Antibody substitutions against an iron-sulfur cluster assembly protein

Target, an iron-sulfur cluster assembly protein from Chitinophaga: MATTFTAPLQLTDNAAAVVKQLLQGDVEAPYLRIGVKGGGCSGMGYMLGFDALREDDDLFEIAGIPVIIKKAHGMYLVGLEVDYQDQDDVRGFVFRKPE

Starting antibody Fv, its heavy (HC) and light (LC) chains each numbered sequentially: VH: EVQLVESGGGLVQPGGSLRLSCAASGFTISKHNMNWVRQAPGKGLEWVGEINSDQFDGTTHYAESVKGRFTISRDDSKNSLYLQMNSLKTEDTAVYYCARLDFIGGLGAVNDDGKDPWGQGTTVTVSS VL: DIVMTQTPLSLSVTPGQPASISCKSSQSLLYDRFANFLNWVLQKPGQSPQRLIYEASKRFSGVPDRFSGSGSGTDFTLKISRVEAEDVGVYYCMQDDDPITFGQGTKLEIK

This is the structural model for those sequences.
Amino acid sequence: MATTFTAPLQLTDNAAAVVKQLLQGDVEAPYLRIGVKGGGCSGMGYMLGFDALREDDDLFEIAGIPVIIKKAHGMYLVGLEVDYQDQDDVRGFVFRKPE
Amino acid sequence: EVQLVESGGGLVQPGGSLRLSCAASGFTISKHNMNWVRQAPGKGLEWVGEINSDQFDGTTHYAESVKGRFTISRDDSKNSLYLQMNSLKTEDTAVYYCARLDFIGGLGAVNDDGKDPWGQGTTVTVSS
Amino acid sequence: DIVMTQTPLSLSVTPGQPASISCKSSQSLLYDRFANFLNWVLQKPGQSPQRLIYEASKRFSGVPDRFSGSGSGTDFTLKISRVEAEDVGVYYCMQDDDPITFGQGTKLEIK
């Protein structure tokens, strides 16, 4: 059994529902990757997509979703909430800090 | 309404200094990656540098052509971005734009407003 | 630095006809099999730049759906399904991997 850590981020119920719908249609990469661009060097931002598990990942279960996070990215994701919006010309997953 | 407005451009001699300002409204500047991009007369766009959001500790990065001479900073109380330009060269002559250039990858949405604000630009002329 | 090469550098199009602009990067812009660090920027005459497309294929708010981006890795394309007079300007591809670099620009004109 791999060592499990407390997940660094949350998915809203809305986001989790959308992820579950998308996973029903996609069999190639069954894990939700949540990460950051750049890892602290240049141009930072968030990423979210489906991918395969790699050696440098931690695996979590968040709201019933198998989530992979590269070990180096974890510190940048602590305390974030992932939601899904489909309004006001915004469609997609959004990242925010509650508080 | 999301808006960026640059100011502080002007005529300066080689070796001189100039400070550009970029005032943001309609969004909180510290929550985004802010960038300076310049355009020399008749030329294409050239990235100058960035300051990352508070989530990424406000780290700064610069194009090699300006490293050591230019400094990007942010004043959160004024919701403003700055570019301090020292040891100016004639090659620095350009229109300078500030821009919000967040990275959004995969299934993510471009922020909660879907916008891509750039300022109208401020002109810097370095000439003797 | 990642070199971005655009073709063509100039394009003259009859209104209502399609247009296509190619952008090639000197190294792959594909991250984690699903994210491409590629943007398309338009600068209309006398105006500031504006991004049209981010992450290779996603449109910013207010960008008409006649603009579409495609491609992955090193080869990317911007298409305009039906060119309108307001589409004139210079189109740049821009990579935001590390550090940000732009292509040379493609000038689109109406003939």
């Amino acid at each position: 059994m791999a060592t499990t850590f407390t997940a660094p981020l949350q998915l809203t119920d809305n986001a989790a529902a959308v992820v579950k719908q998308l996973l029903q249609g996609d069999v190639e990469a069954p894990y939700l990757r949540i990460g950051v661009k750049g890892g602290g060097c240049s141009g930072m931002g968030y990423m979210l997509g489906f991918d395969a598990l790699r050696e440098d990942d931690d695996l979590f279960e968040i709201a019933g979703i198998p989530v992979i996070i590269k070990k180096a990215h974890g510190m940048y994701l602590v305390g974030l909430e992932v939601d899904y919006q489909d309004q006001d010309d915004v469609r997609g997953f959004v990242f925010r800090k509650p508080e | 309404e999301v808006q960026l407005v640059e100011s502080g451009g002007g005529l300066v001699q080689p070796g001189g200094s100039l400070r550009l300002s970029c005032a943001a409204s309609g969004f909180t500047i510290s929550k985004h990656n802010m960038n300076w991009v310049r355009q020399a007369p008749g030329k294409g766009l050239e990235w100058v540098g960035e300051i990352n959001s508070d989530q990424f500790d406000g780290t700064t990065h610069y194009a090699e052509s300006v490293k050591g001479r230019f400094t990007i900073s942010r004043d959160d109380s004024k919701n403003s971005l700055y570019l301090q330009m020292n040891s100016l060269k004639t090659e620095d002559t350009a229109v300078y734009y500030c821009a919000r250039l967040d990275f959004i990858g995969g299934l993510g949405a471009v922020n909660d407003d879907g916008k891509d604000p750039w300022g109208q630009g401020t002109t810097v002329t370095v000439s003797s | 630095d990642i070199v971005m090469t655009q073709t063509p550098l100039s394009l003259s199009v009859t209104p209502g006809q399609p247009a296509s602009i190619s952008c090639k990067s000197s190294q792959s812009l594909l991250y984690d099999r699903f994210a491409n660090f590629l943007n398309w920027v338009l600068q209309k005459p006398g105006q500031s730049p504006q991004r049209l497309i981010y992450e290779a294929s996603k449109r910013f708010s207010g960008v008409p759906d006649r603009f579409s981006g495609s491609g992955s890795g090193t080869d990317f394309t911007l298409k305009i399904s039906r060119v309108e007079a307001e589409d004139v300007g210079v189109y740049y591809c821009m990579q935001d991997d590390d550090p940000i670099t732009f292509g040379q620009g493609t000038k689109l004109e109406i003939k």

Every structure and binding outcome here is a computational prediction, not a measurement.

1. HC Phe56 rests against target Val36, Met44, Gly45, Tyr46 and Tyr76. HC Gly105 makes backbone hydrogen bonds with target Tyr46 and Leu48, and LC Asp32 forms a salt bridge with target Arg54. What is your call on HC Phe56Ala, HC Gly105Trp and LC Asp32Asn: keep, cut or indifferent? Result: Cut; predicted binding worsens sharply. The mutant cannot be placed reliably on the target, so lost aromatic packing and crowding are only plausible causes.

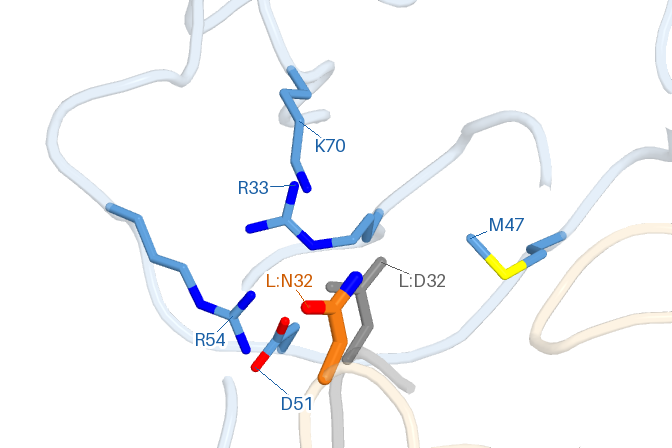
LC Asp32Asn, overlaid on the earlier pose near target Arg33, Asp51 and Arg54, with the old side chain gray, the new orange and the target blue. Only one of the repeated predictions is pictured each time, with dashes for its possible hydrogen bonds; some don't hold up in repeat predictions, and the text doesn't count them.

2. HC Phe103 contacts target Lys37 and Gly45 through Met47, while LC Phe34 contacts target Arg33 and Met47 through Gly49. True or false: HC Phe103Trp with LC Phe34Tyr makes a weaker binder? Result: True, it is predicted to be weaker. The tryptophan keeps the same partners, but the tyrosine loses target Arg33 and Leu48, which may explain the decline.

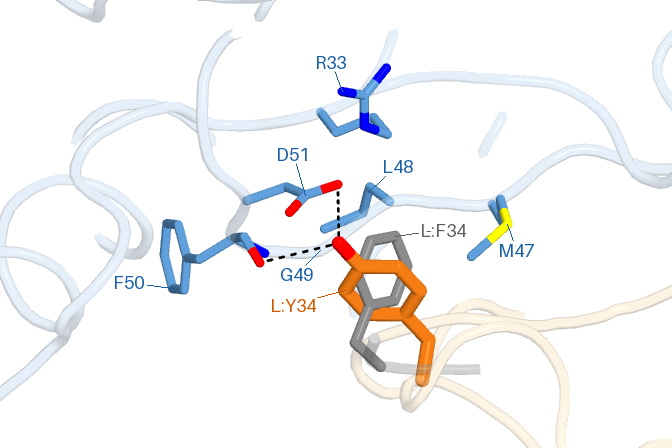
LC Phe34Tyr beside target Arg33, Met47, Leu48 and Gly49.

3. HC Gly105 pairs with the target backbone, HC Asp113 has no stable partner, and LC Ala35 grazes target Met47. Do HC Gly105Arg, HC Asp113Thr and LC Ala35Phe strengthen or weaken the complex? Result: They weaken it in the model. Arginine and phenylalanine both reach target Met47, but HC position 105 loses its backbone bonds to target Tyr46 and Leu48. That close approach probably needs glycine.

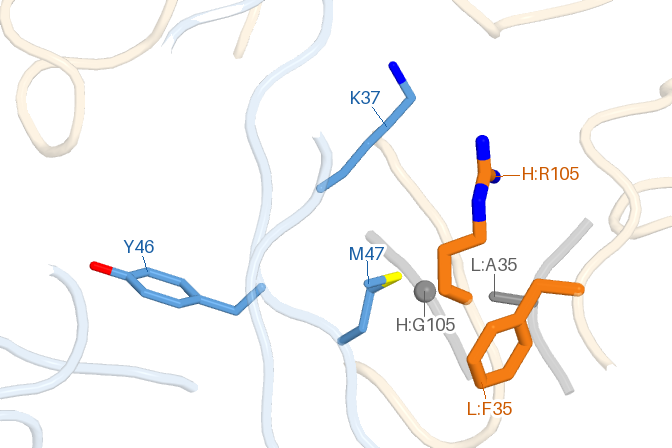
HC Gly105Arg and LC Ala35Phe near target Lys37, Tyr46 and Met47.

4. HC Ile104 brushes target Tyr46, HC Asn111 brushes target Val90, and the LC Asp97 backbone bonds to target Lys37. Would one anticipate weaker binding from HC Ile104Pro, HC Asn111Val and LC Asp97Tyr? Result: No, better binding is predicted, and this mutant becomes the template, the best design so far. The bond to target Lys37 survives, needing no particular side chain, and HC Phe103 gains target Met44. The contacts do not clearly explain the improvement.

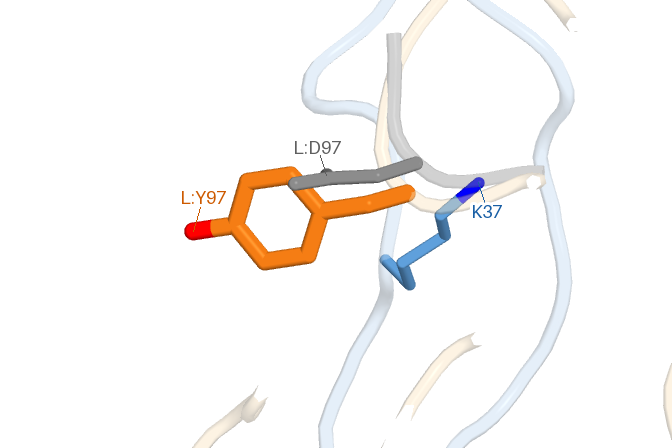
LC Asp97Tyr beside target Lys37.

5. HC Gly106 skims target Met47 and Leu48, and LC Pro99 leans on target Ser42. Is HC Gly106Ala with LC Pro99Asn an upgrade over the template? Result: No, it is a large predicted downgrade. Asparagine hydrogen-bonds to target Ser42, but the third HC binding loop, CDR-H3, loses backbone bonds to target Leu48 and Phe93. The added methyl may distort that loop.

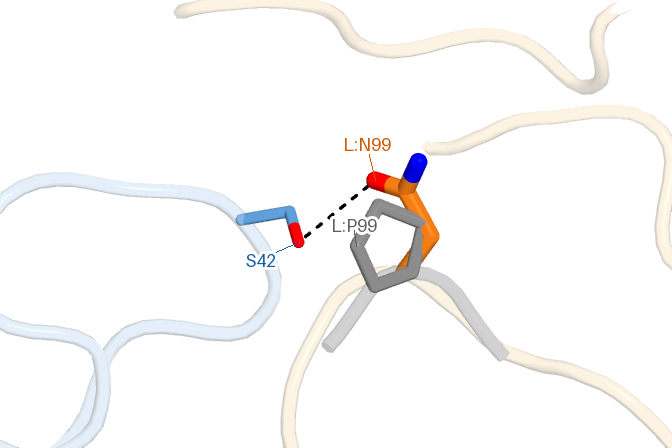
LC Pro99Asn beside target Ser42.

6. HC Pro104 grazes target Tyr46, and HC Asp112 has no lasting contact. LC Arg33 pairs with target Asp51 but lies near the positive target Arg54. Are HC Pro104Ile, HC Asp112Glu and LC Arg33Ser likely to gain or lose affinity? Result: A gain is predicted, and this mutant becomes the template. The restored isoleucine meets target Tyr46 and Phe95. Glutamate, longer than aspartate, forms a salt bridge with target Arg96, lies against Val94 and bonds through its backbone to Gln85. Serine gives up both attraction and repulsion. Any of these may contribute.

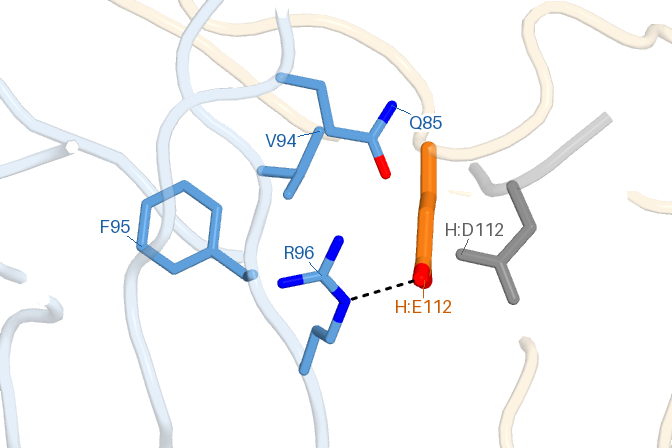
HC Asp112Glu near target Gln85, Val94 and Arg96, with the old binder overlaid on the new pose.

7. HC Glu50 bonds to the target Gly43 backbone, HC Gly114 skims target Val90, and LC Tyr31 covers target Lys37 and Met47. Keep, cut or indifferent: HC Glu50Gln, HC Gly114Tyr and LC Tyr31Phe? Result: Cut; computed binding worsens. Glutamine and phenylalanine preserve the old contacts, while the new tyrosine finds no partner. The cost may be indirect, as HC Phe56 leaves target Tyr76 and HC Phe103 loses its backbone bond to target Tyr46.

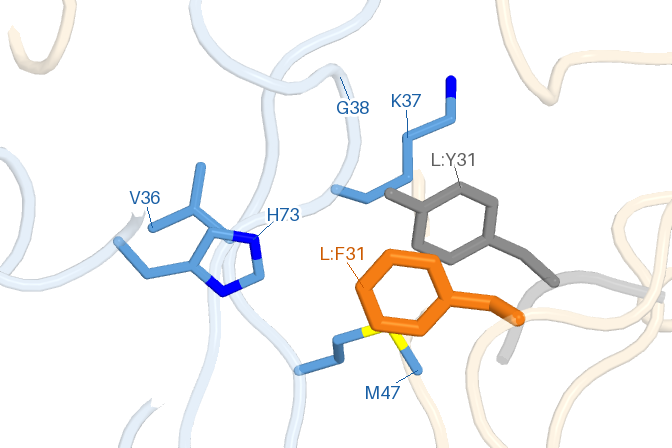
LC Tyr31Phe near target Val36, Lys37 and Met47.

8. LC Ala35 just reaches target Met47, and LC Pro99 now rests on target Cys41. True or false: LC Ala35Leu with LC Pro99Ala makes a weaker binder? Result: True, predicted binding weakens. Leucine settles against target Met47, but LC Phe34 and LC Phe37 lose it, suggesting competition for the same surface. The smaller alanine only grazes target Cys41 and Ser42.

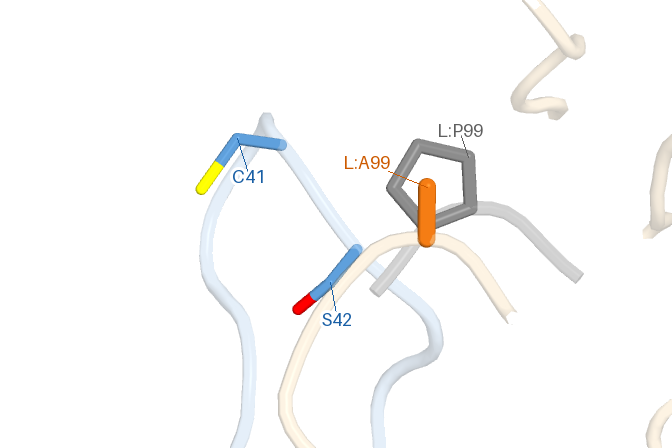
LC Pro99Ala beside target Cys41 and Ser42.

9. HC Asp102 lightly touches target Lys97, as HC Gly114 does target Val90. Do HC Asp102Asn and HC Gly114Arg strengthen or weaken the complex? Result: They are predicted to weaken it greatly. The arginine sits near target Arg91, and HC Phe103 and HC Gly105 lose their backbone bonds to target Tyr46. Charge repulsion and a disturbed loop are plausible causes.

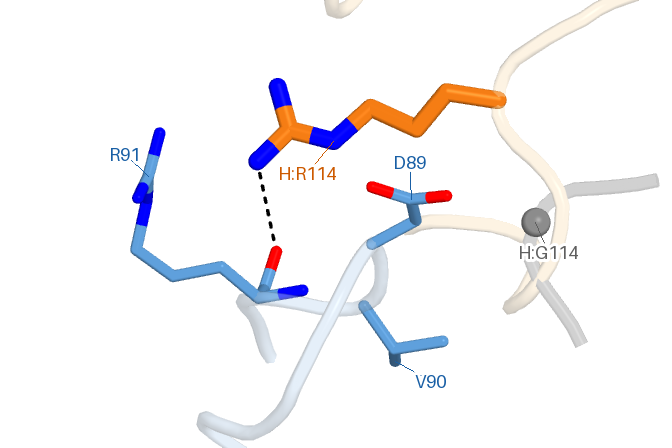
HC Gly114Arg near target Asp89, Val90 and Arg91.

10. HC Gly108 and HC Val110 pair with the target Phe93 backbone, the valine also lying against target Arg91 and Gly92. LC Pro99 contacts target Cys41. Are HC Gly108Ser, HC Val110Ile and LC Pro99Leu an upgrade? Result: No, they are a severe predicted downgrade. The binder shifts: serine bonds to the target Tyr46 backbone, isoleucine keeps only faint contacts, and leucine meets target Ser42. HC Leu107 and HC Ala109 take over the pairing with target Phe93, suggesting that the loop slips along the strand.

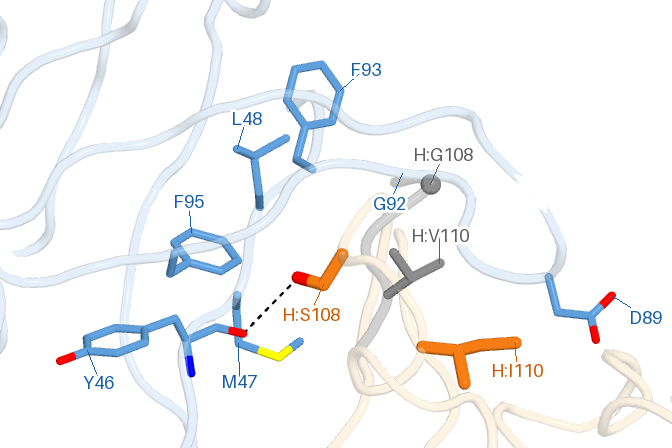
HC Val110Ile and HC Gly108Ser near target Tyr46, Gly92 and Phe93.

11. HC Val110 lies along target Arg91 through Phe93, and LC Tyr31 against target Lys37 and Met47. Would one anticipate weaker binding from HC Val110Ile with LC Tyr31Glu? Result: Yes, weaker binding is expected. Isoleucine again loses the backbone bond to target Phe93, so it may be too large here. Glutamate keeps target Met47 but loses Lys37 despite their opposite charges, hinting that the ring matters more.

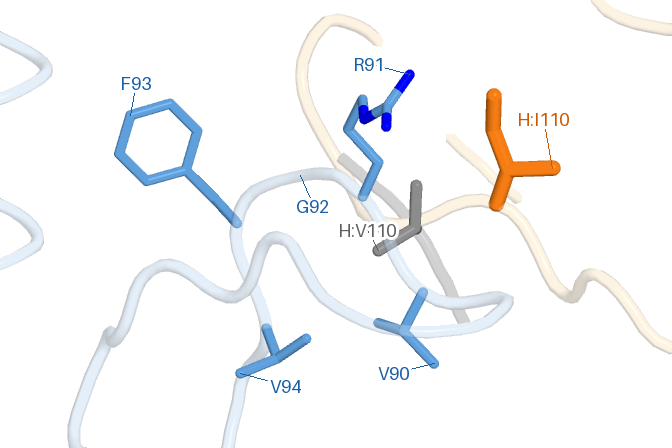
HC Val110Ile beside target Val90 through Val94.

12. HC Val111 and HC Gly114 brush target Val90, and LC Asp98 brushes target Lys37 and Ser42. Are HC Val111Tyr, HC Gly114Leu and LC Asp98Ser likely to gain or lose affinity? Result: A loss is predicted. Tyrosine lies against target Val90, leucine finds no partner, and serine grazes target Lys37. Contacts from HC Phe56 to target Tyr76 and from HC Phe103 to the target Tyr46 backbone disappear, perhaps because added bulk reshapes CDR-H3.

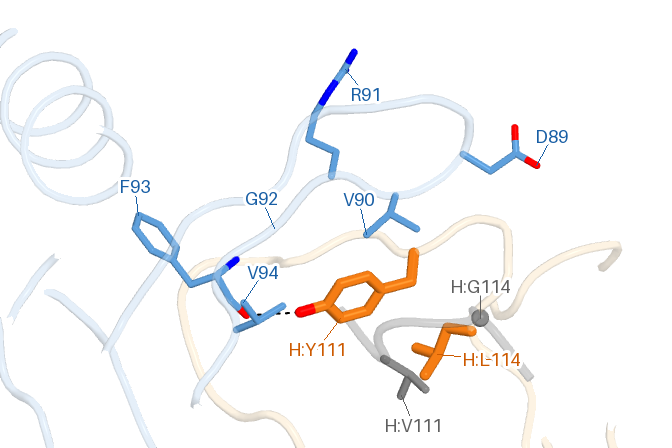
HC Val111Tyr and HC Gly114Leu near target Asp89 through Val94, with the old binder overlaid on the new pose.

13. HC Val111 skims target Val90, LC Asp32 now only grazes target Arg33, Met47 and Arg54, and the LC Tyr97 backbone bonds to target Lys37. Keep, cut or indifferent: HC Val111Asn, LC Asp32Glu and LC Tyr97Lys? Result: Indifferent; predicted binding is about flat, and the template stays. Glutamate forms salt bridges with target Arg54 and Lys70 but approaches the negative Asp51. Lysine loses the bond to target Lys37, and asparagine makes only light contacts. Gains and losses may cancel.

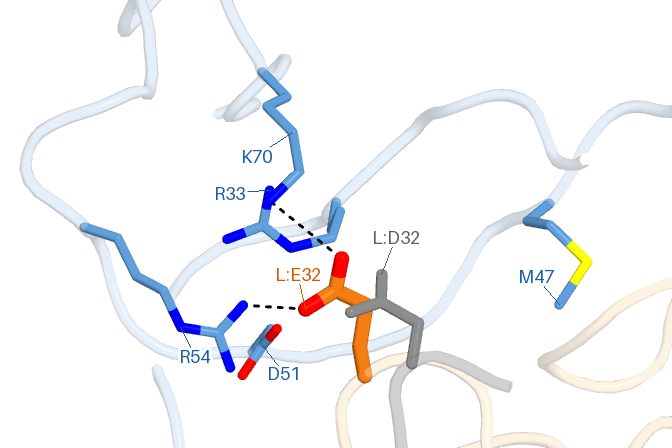
LC Asp32Glu near target Arg33, Asp51, Arg54 and Lys70.

14. LC Ser61 hydrogen-bonds to target Asp89, and the LC Asp96 backbone to target Lys37. True or false: LC Ser61Tyr with LC Asp96Pro makes a weaker binder? Result: False, it is predicted to be stronger and becomes the template. Each substitution keeps its hydrogen bond and adds packing against the same partner. That closer fit probably helps, though neither can be credited alone.

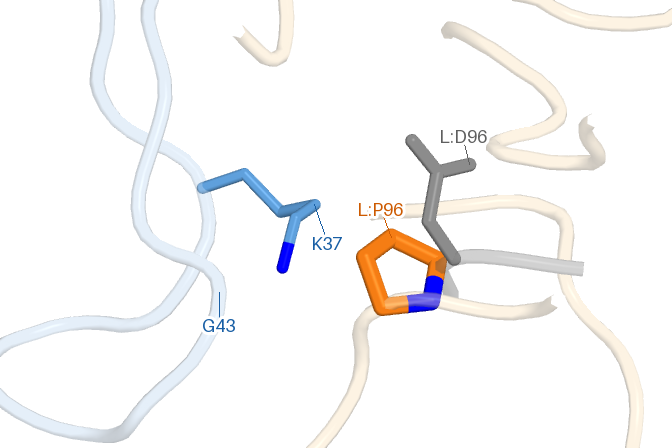
LC Asp96Pro near target Lys37 and Gly43.

15. HC Ile104 rests on target Tyr46, LC Asp32 pairs with target Arg54 and Lys70, and LC Tyr61 holds target Asp89. Do HC Ile104Pro, LC Asp32Glu and LC Tyr61Ser strengthen or weaken the complex? Result: They weaken the modelled complex greatly. Proline and serine hardly reach their partners, while glutamate keeps the salt bridges but nears target Asp51. Each residue has appeared in a design that improved or held steady, so the penalty may depend on combination and context.

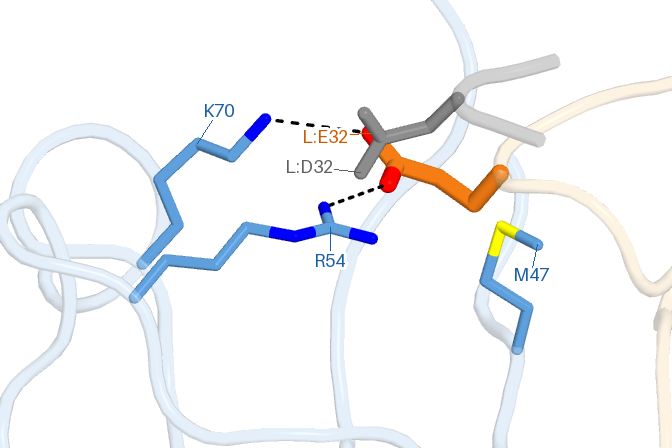
LC Asp32Glu near target Met47, Arg54 and Lys70.

The best design is mutant 14, predicted to bind far better than the start: VH: EVQLVESGGGLVQPGGSLRLSCAASGFTISKHNMNWVRQAPGKGLEWVGEINSDQFDGTTHYAESVKGRFTISRDDSKNSLYLQMNSLKTEDTAVYYCARLDFIGGLGAVVEDGKDPWGQGTTVTVSS VL: DIVMTQTPLSLSVTPGQPASISCKSSQSLLYDSFANFLNWVLQKPGQSPQRLIYEASKRFYGVPDRFSGSGSGTDFTLKISRVEAEDVGVYYCMQPYDPITFGQGTKLEIK

It carries HC Asn111Val and Asp112Glu, with LC Arg33Ser, Ser61Tyr, Asp96Pro and Asp97Tyr.

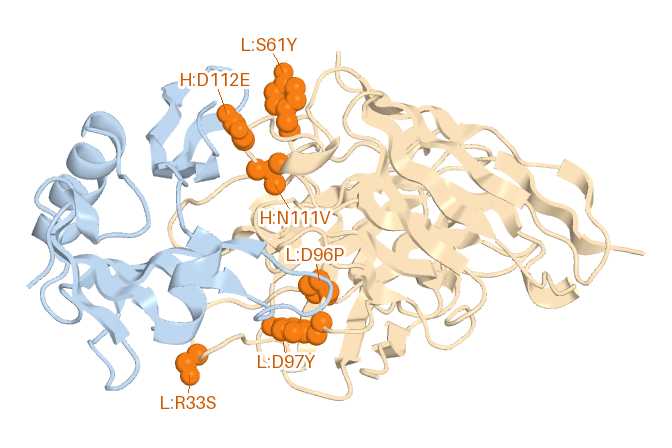
The final complex, with the target pale blue, the binder pale orange and side chains that differ from the start as orange spheres.

The predictions favor a CDR-H3 whose backbone pairs with the target strands at Tyr46, Leu48 and Phe93, with glycine at HC 105, 106 and 108 and valine at HC 110. Around it, they favor hydrophobic or aromatic side chains: HC Phe56 and Ile104 on target Tyr46, HC Leu107 on target Phe50 and Phe93, and LC Tyr31 and Phe34 on target Met47.

Acidic residues appear useful where they reach a basic partner, as HC Glu112 does with target Arg96 and LC Asp32 with target Arg54 and Lys70. Packing added to an existing hydrogen bond also looks favorable, as with LC Tyr61 on target Asp89 and LC Pro96 on target Lys37.

Because substitutions come in groups, individual effects remain inferences. Still, the predictions argue against enlarging the CDR-H3 glycines (including HC Gly114) or LC Ala35, replacing LC Pro99, or placing positive charge beside target Arg91.